# Reading a minibinder interface on a DUF3052 protein

The target is a DUF3052 family protein from Bacillaceae, possibly a single domain of it. The site centres on beta strands bordered by loops and helices, where lysines and arginines surround exposed hydrophobic side chains.

Target sequence: MSDVWKKLQVKERKSWFIINAPEAFRDVLQEAPADTLDEMPEKQAYEVILSFVKTEEEIEEAAVLAEEKLAEDGIFWVMYPKKSSKTYKTDISRDQGWSSMEEKEFKVVRQIAIDEDWSALRFRPAREWK

The binder has 63 residues, forming an opening loop and three helices.

Starting sequence: QEPYYPGDETEEFQAVVEEVYAEFEAQGIDAEDLLLEYAERGQYAAMRRYLYRRARRLFLARQ

Folding the sequences together gives this model.
């Protein structure tokens, strides 16, 4: 069982939406502890949203979809290429490229390393704080 | 402003960041909730910088 799902703290969340997953990540996704794993937004809300982004346009897409589709208490992770990745290149970094998330008041609350190519940021909508 | 640390993407450094989160959790404080609380006060960047500076100090002390 992949340790990545523990790192992402997905727990008992069963309804997942995956945006732009790379082919290399398909085997990991097959082991996801989800009842449904949609790649098109067929439901009104999802408990887990995982988005893979390489461009600011893809970040904007993810922000729009998460604003519409993230369930209350849902988990939203956005994966972006590491600077060290030999496979993917991007102008995005931890601190650069995220204006679309800021406009929708998503805040980064956690960062993890996924593998040699991908780092991930957890975004939470500001409205969820107490 | 949040300073960028070149090693922030490594698994080794992020494990130390998780230790910092765990220090808060041992005191009954969810660090993710804390970041959102500081965001409401307009102090999100300062709190995130504090967390990462502490992680950096711990990481460098082990080198």
């Amino acid at each position: 069982m992949s340790d990545v799902w523990k790192k992402l703290q997905v727990k008992e969340r069963k309804s997942w939406f995956i945006i732009n997953a790379p082919e290399a990540f398909r085997d990991v996704l097959q082991e996801a502890p989800a009842d449904t794993l949609d790649e098109m937004p067929e439901k009104q809300a999802y408990e887990v949203i995982l988005s893979f982004v390489k461009t600011e346009e893809e970040i904007e897409e993810a922000a729009v979809l998460a604003e519409e589709k993230l369930a209350e208490d849902g988990i939203f992770w956005v994966m972006y290429p590491k600077k060290s990745s030999k496979t993917y290149k991007t102008d995005i970094s931890r601190d650069q490229g995220w204006s679309s998330m800021e406009e929708k008041e998503f805040k980064v609350v956690r960062q993890i390393a996924i593998d040699e190519d991908w780092s991930a940021l957890r975004f939470r909508p500001a409205r969820e704080w107490k | 402003q949040e300073p960028y640390y070149p090693g922030d993407e490594t698994e080794e450094f992020q494990a130390v960041v998780e230790e910092v989160y765990a220090e808060f959790e041992a005191q009954g404080i969810d660090a993710e909730d804390l970041l959102l609380e500081y965001a409401e006060r307009g102090q999100y960047a300062a709190m995130r910088r504090y967390l990462y500076r502490r992680a950096r100090r711990l990481f460098l002390a082990r080198q």

Every structure and outcome here is a computed prediction, untested at the bench. Each round mutates the baseline, meaning the best design so far. Residues belong to the binder unless marked as the target's.

## Round 1: phenylalanine in place of Tyr21

Problem: Suppose we need a binder at least as good as the baseline. Does this variant clear that bar?

Solution: No, it is predicted to fall far short. Tyr21, in helix 1, rests against target Arg110 and hydrogen-bonds to the backbone of target Val109. Phenylalanine lacks only the hydroxyl, yet no reliable binding arrangement emerges, suggesting that this hydrogen bond is an anchor.

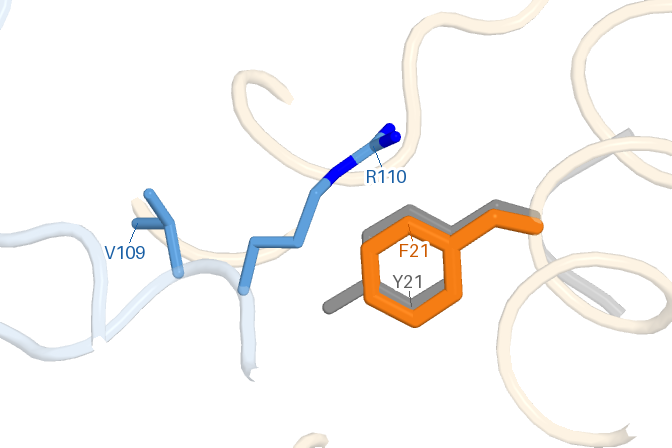
Phenylalanine (new, orange) in place of Tyr21 (old, gray), beside target Val109 and Arg110 (blue). Here and below, any dashes link polar atoms that lie close in one sampled model; the text follows the consensus of the predictions, so the two can differ.

## Round 2: arginine in place of Tyr21, alanine in place of Leu36

Problem: Is binding impaired by this pair?

Solution: Yes, predicted binding is badly impaired. Leu36, in helix 2, lies against target Lys107, Val109, Arg124 and Trp129. Alanine would cover less of that patch, while Arg21 would bring positive charge near target Arg110. The variant docks uncertainly, and either mutation could be responsible.

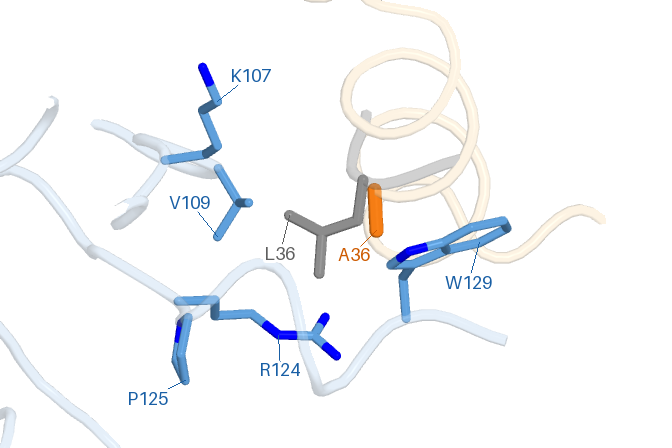
Alanine in place of Leu36, overlaid on the earlier pose near target Val109, Arg124 and Trp129.

## Round 3: glutamate in place of Asp8, isoleucine in place of Leu35

Problem: Should this be considered a gain-of-binding variant?

Solution: Yes, it gains predicted binding, and both mutations enter the baseline. Loop position 8 keeps its salt bridge to target Arg94, and position 35 in helix 2 still touches target Val109. Tyr44 stops packing against target Val108. These contacts do not explain the gain.

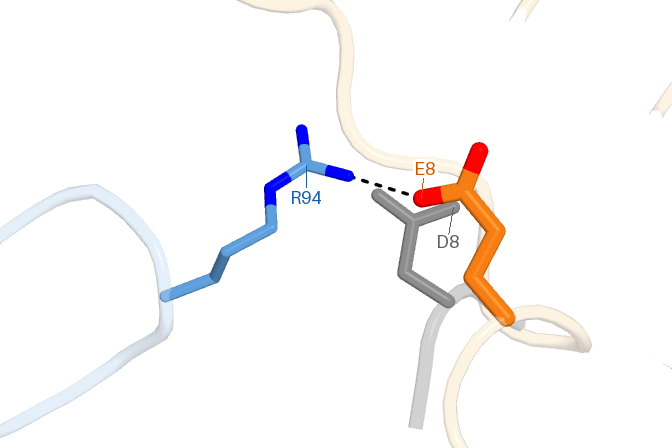
Glutamate in place of Asp8, beside target Arg94.

## Round 4: glutamate in place of Tyr21, phenylalanine in place of Glu37

Problem: Does this variant at least match the baseline?

Solution: No, its computed binding is far poorer, with no dependable pose. Glutamate removes the ring and hydroxyl that met target Arg110 and Val109. That loss may suffice, given round 1, although replacing Glu37, which touched target Trp129 from helix 2, could contribute.

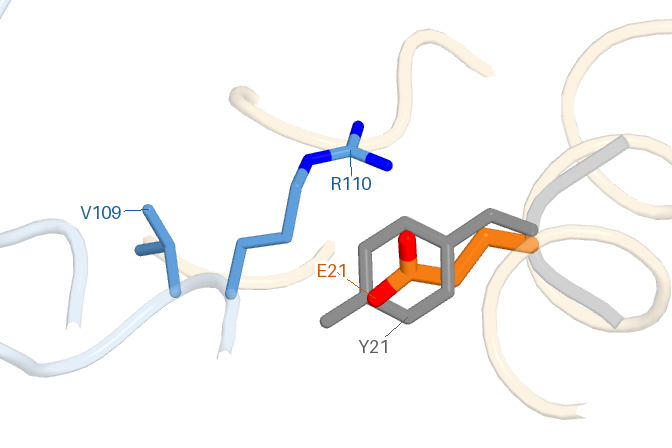
Glutamate in place of Tyr21, overlaid on the earlier pose near target Val109 and Arg110.

## Round 5: glycine in place of Glu11, methionine in place of Glu18

Problem: Do these mutations impair binding?

Solution: Yes, severely in the prediction, which cannot place the binder reliably. Both helix 1 glutamates formed salt bridges, Glu11 with target Lys7 and Glu18 with target Arg110. Neither replacement carries a charge, and glycine may also loosen the helix.

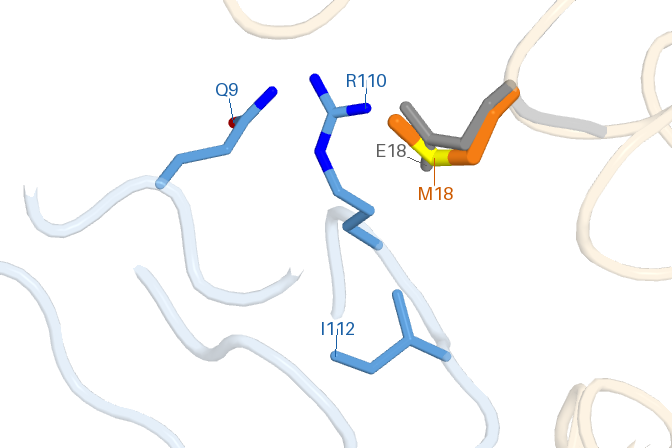
Methionine in place of Glu18, overlaid on the earlier pose near target Arg110 and Ile112.

## Round 6: methionine in place of Glu37, phenylalanine in place of Arg48

Problem: Does this count as a gain of binding?

Solution: No, a large loss is predicted. Met37 keeps the contact with target Trp129. In helix 3, Phe48 removes a like-charge encounter with target Arg94 and lies against that residue and target Val108 through Arg110. However, Tyr44 loses its hydrogen bond to the target's Val108 backbone. Added packing may not repay disturbed neighbours.

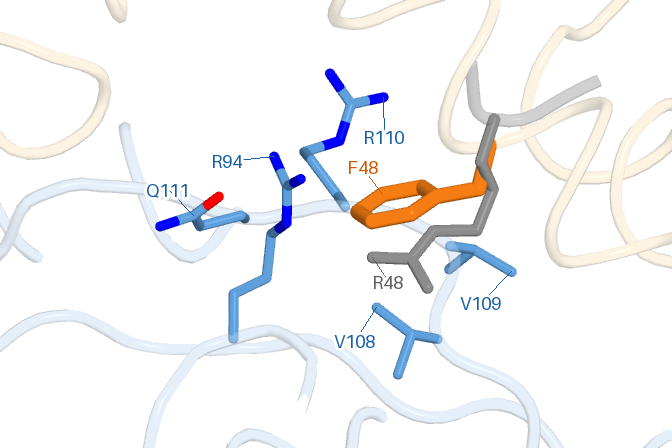
Phenylalanine in place of Arg48, with target Arg94, Val108, Val109 and Arg110.

## Round 7: aspartate in place of Glu11, asparagine in place of Asp33

Problem: Is this variant at least as good as the baseline?

Solution: No, it is predicted to fall short. Position 11 switches its salt bridge from target Lys7 to target Lys82, which Glu9 releases. In helix 2, position 33 trades a salt bridge with target Arg124 for a hydrogen bond. Either change could be costly.

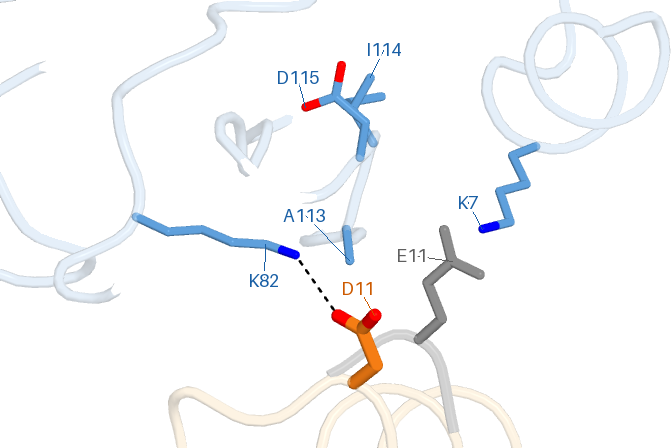
Aspartate in place of Glu11, with target Lys7 and Lys82.

## Round 8: isoleucine in place of Gln14

Problem: Is binding impaired by this mutation?

Solution: Not at all; predicted binding is enhanced, and Ile14 joins the baseline. This helix 1 position keeps its contacts with target Gln111 and Ile112 and adds target Ala113, while Tyr21 settles against target Val109. A branched hydrocarbon probably suits this partly nonpolar strand better than an amide does.

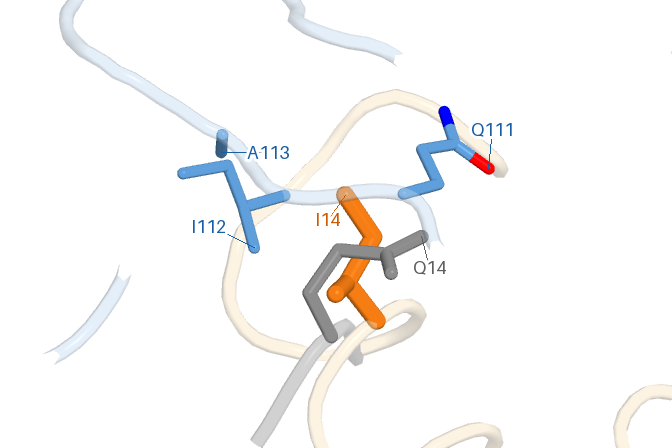
Isoleucine in place of Gln14, with target Gln111, Ile112 and Ala113.

## Round 9: asparagine in place of Glu9, aspartate in place of Glu18

Problem: Should we call this a gain-of-binding variant?

Solution: No, modelled binding drops sharply and the pose becomes uncertain. Loop residue Glu9 lay against target Lys82 and Lys83, hydrogen-bonding to the latter's backbone, while Glu18 paired with target Arg110. Both replacements are shorter and may not reach.

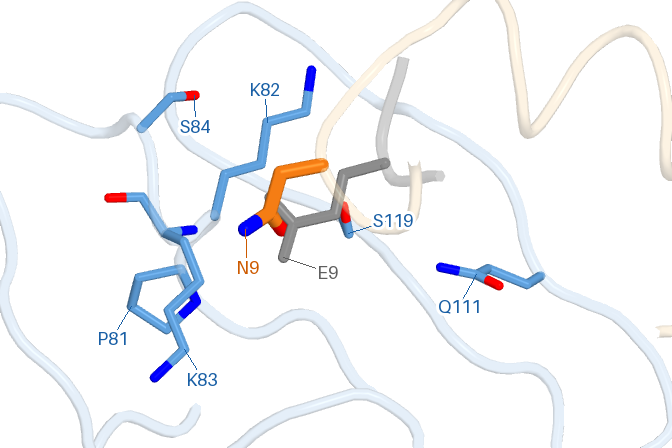
Asparagine in place of Glu9, near target Lys82 and Lys83.

## Round 10: glutamate in place of Leu36

Problem: Does this variant clear the bar set by the baseline?

Solution: No, it is predicted to miss widely, with no convincing complex. Leu36 nestled among target Lys107, Val109 and Arg124. Despite their charged tips, lysine and arginine have hydrocarbon stems, so this patch probably calls for a nonpolar partner.

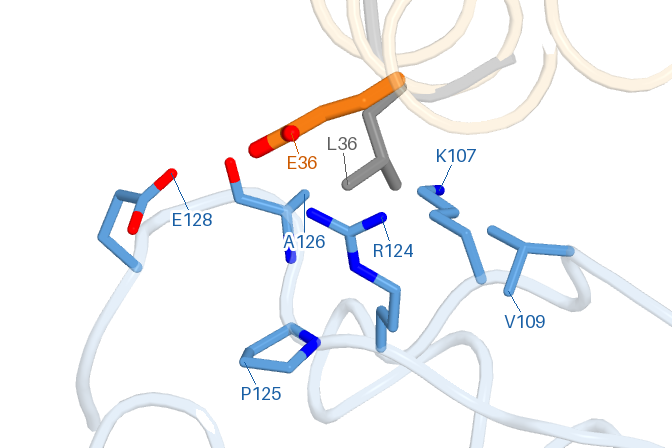
Glutamate in place of Leu36, overlaid on the earlier pose near target Lys107, Val109 and Arg124.

## Round 11: tyrosine in place of Glu9, glutamine in place of Glu25

Problem: Does binding suffer?

Solution: Yes, it is expected to suffer greatly. Tyr9 leaves target Lys82 and Lys83 for target Arg94, and position 25 in helix 1 loses its glancing contact with target Arg110. The binder shifts, and Arg48 loses a salt bridge to target Asp95. Shedding negative charge may hurt at so basic a site.

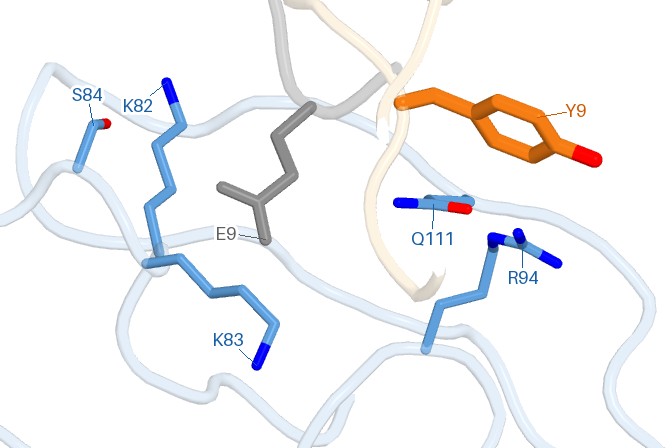
Tyrosine in place of Glu9, with target Lys82, Lys83 and Arg94.

## Round 12: glutamine in place of Tyr21, arginine in place of Leu36

Problem: Is this a gain-of-binding variant?

Solution: No, it loses predicted binding heavily. In a shifted pose, Gln21 hydrogen-bonds to the target backbone at Gln111 instead of Val109. Arg36 touches target Trp129 but gives up leucine's contacts and sits near positive target Arg124. Lost anchoring and repulsion plausibly combine.

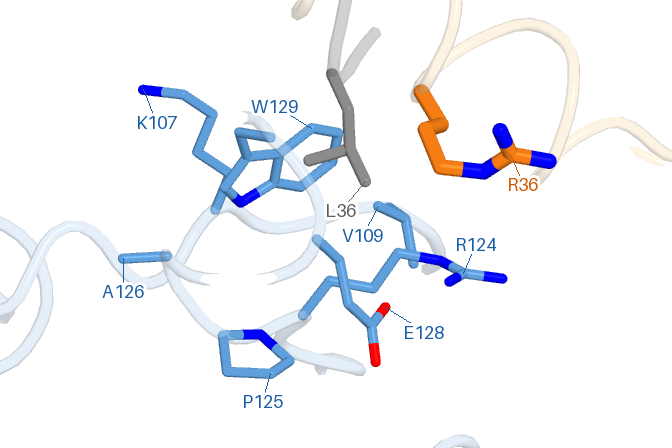
Arginine in place of Leu36, with target Val109, Arg124 and Trp129.

## Round 13: leucine in place of Glu18, aspartate in place of Glu32

Problem: Does this design measure up to the baseline?

Solution: No, it is computed to fall far below, without a trustworthy pose. Glu32, in helix 2, formed salt bridges with target Arg110, Arg122 and Arg124, a cluster that aspartate may be too short to span. Leucine also forfeits Glu18's pairing with target Arg110, so the causes remain entangled.

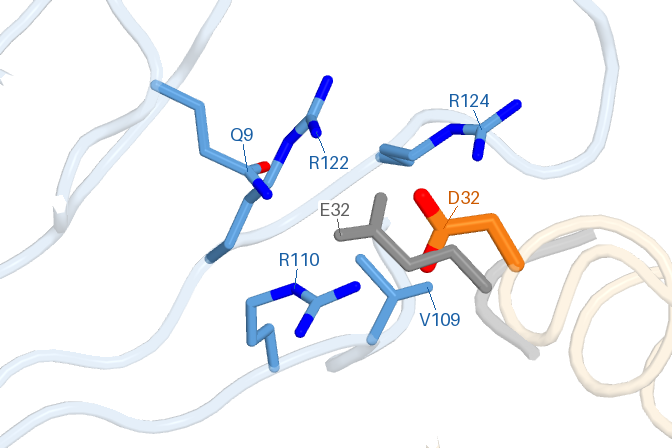
Aspartate in place of Glu32, overlaid on the earlier pose near target Arg110, Arg122 and Arg124.

## Round 14: lysine in place of Ile35, leucine in place of Glu40

Problem: Is binding weakened here?

Solution: Yes, predicted binding is much weaker, and docking is unreliable. Ile35 covered target Val109, whereas Glu40, also in helix 2, had no lasting target contact. Placing a charge against valine is the likelier cause, though it is not isolated.

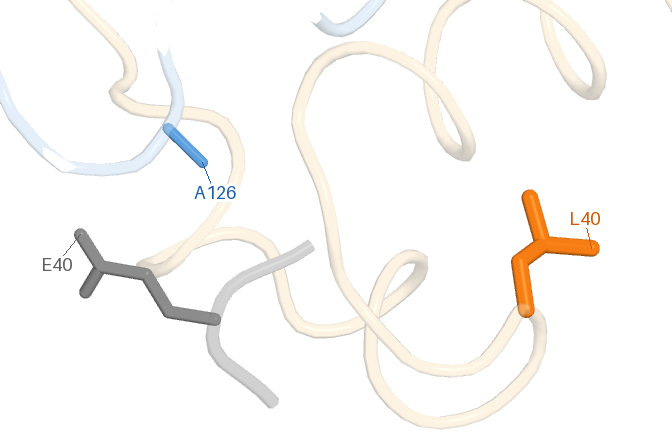
Leucine in place of Glu40, overlaid on the earlier pose near target Ala126.

## Round 15: glutamate in place of Leu36, tryptophan in place of Glu40

Problem: Does this pair bring a gain of binding?

Solution: No, the predicted loss is large, and no clear pose emerges. As in round 10, leucine's packing against target Lys107, Val109 and Arg124 is sacrificed. A large aromatic at the previously unengaged position 40 does not compensate.

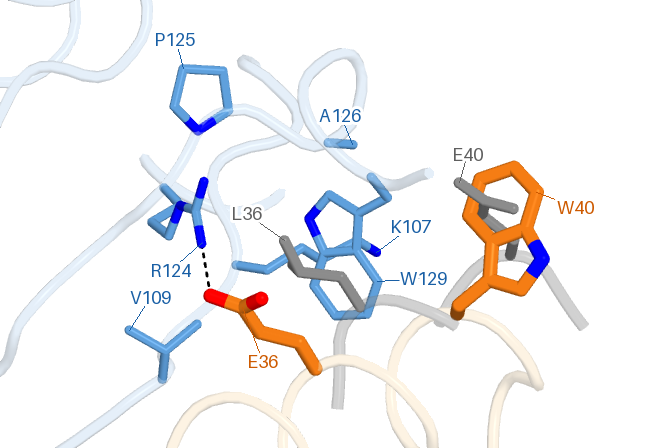
Glutamate in place of Leu36 and tryptophan in place of Glu40, near target Lys107, Arg124 and Trp129.

## Round 16: glutamine in place of Glu11, methionine in place of Glu37

Problem: Does this variant reach the baseline's standard?

Solution: Yes, it is predicted to surpass it, and both mutations carry forward. Glu11 only grazed target Ala113, whereas Gln11 hydrogen-bonds to target Lys82. Met37 meets target Trp129, which Glu37 no longer held. Meanwhile Glu18 moves its salt bridge from target Arg110 to target Lys7 and bonds to the target's Ala113 backbone. Neither mutation earns sole credit, but Met37's presence here points to Phe48 as round 6's likelier problem.

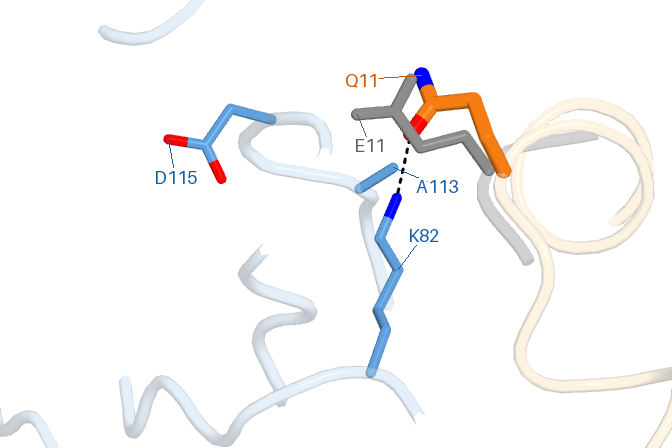
Glutamine in place of Glu11, with the old binder overlaid on the new pose near target Lys82 and Ala113.

## Round 17: aspartate in place of Glu8

Problem: Is binding impaired by this reversal?

Solution: Yes, modelled binding is greatly impaired, leaving the pose in doubt. Glu8 paired with target Arg94, and aspartate offers the same charge with less reach. Since Asp8 made that bridge in the starting design, the need for length seems to depend on the other mutations.

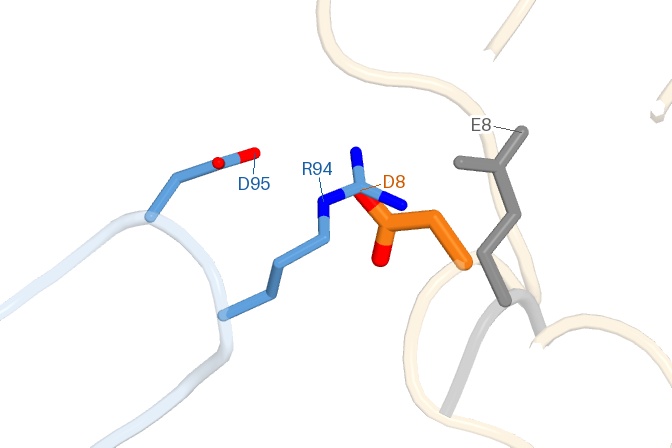
Aspartate in place of Glu8, overlaid on the earlier pose near target Arg94 and Asp95.

## Round 18: methionine in place of Glu9, tryptophan in place of Ile35

Problem: Should this be classed as a gain-of-binding variant?

Solution: No, predicted binding falls steeply, with no credible docking. In this baseline, Glu9 hydrogen-bonds to target Tyr80 and the target's Arg94 backbone, and Ile35 touches target Val109. Methionine cannot replace those bonds, and tryptophan may be too bulky.

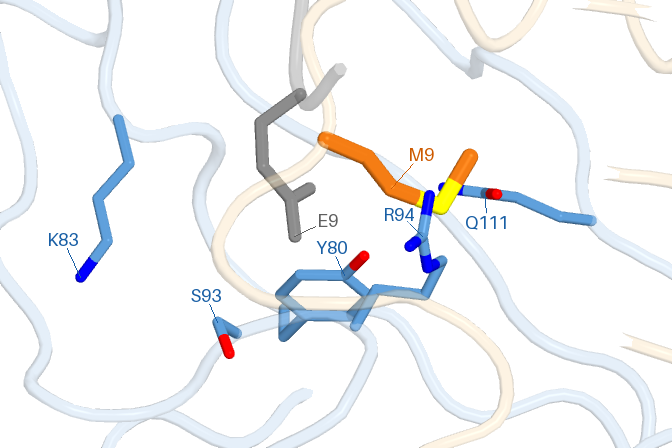
Methionine in place of Glu9, overlaid on the earlier pose near target Tyr80, Lys83 and Arg94.

## What this target wants

The best design comes from round 16 and is predicted to bind far better than the start. It carries Glu8, Gln11, Ile14, Ile35 and Met37.

Final sequence: QEPYYPGEETQEFIAVVEEVYAEFEAQGIDAEDLILMYAERGQYAAMRRYLYRRARRLFLARQ

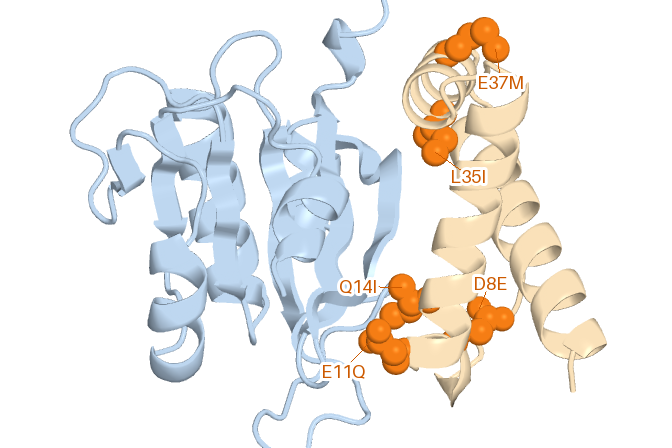
The final complex, with the target pale blue, the binder pale orange and side chains that differ from the start as orange spheres.

The predictions favor an interface built around target Val109, with Tyr21 offering its hydroxyl to the backbone and aliphatic Ile35 and Leu36 covering the side chain. Nonpolar contact extends through Ile14, beside target Ile112 and Ala113, and Met37, against target Trp129.

Around that centre they favor acids that reach their partners: Glu8 for target Arg94, Glu18 for target Lys7, Glu32 for the target's arginine cluster and Asp33 for target Arg124. Glu9, Gln11 and Tyr44 add hydrogen bonds. The evidence is cleanest at positions 8, 14, 21 and 36, each mutated alone.

They disfavor removing the Tyr21 hydroxyl, putting charge at position 36 and shortening Glu8. Paired mutations also caution against charge or bulk at 35, phenylalanine at 48, and replacing Glu9, Glu18 or Glu32. Even on this positive surface, an acid appears useful where it meets a charged tip or a hydrogen-bond donor, and costly where it displaces hydrophobic packing.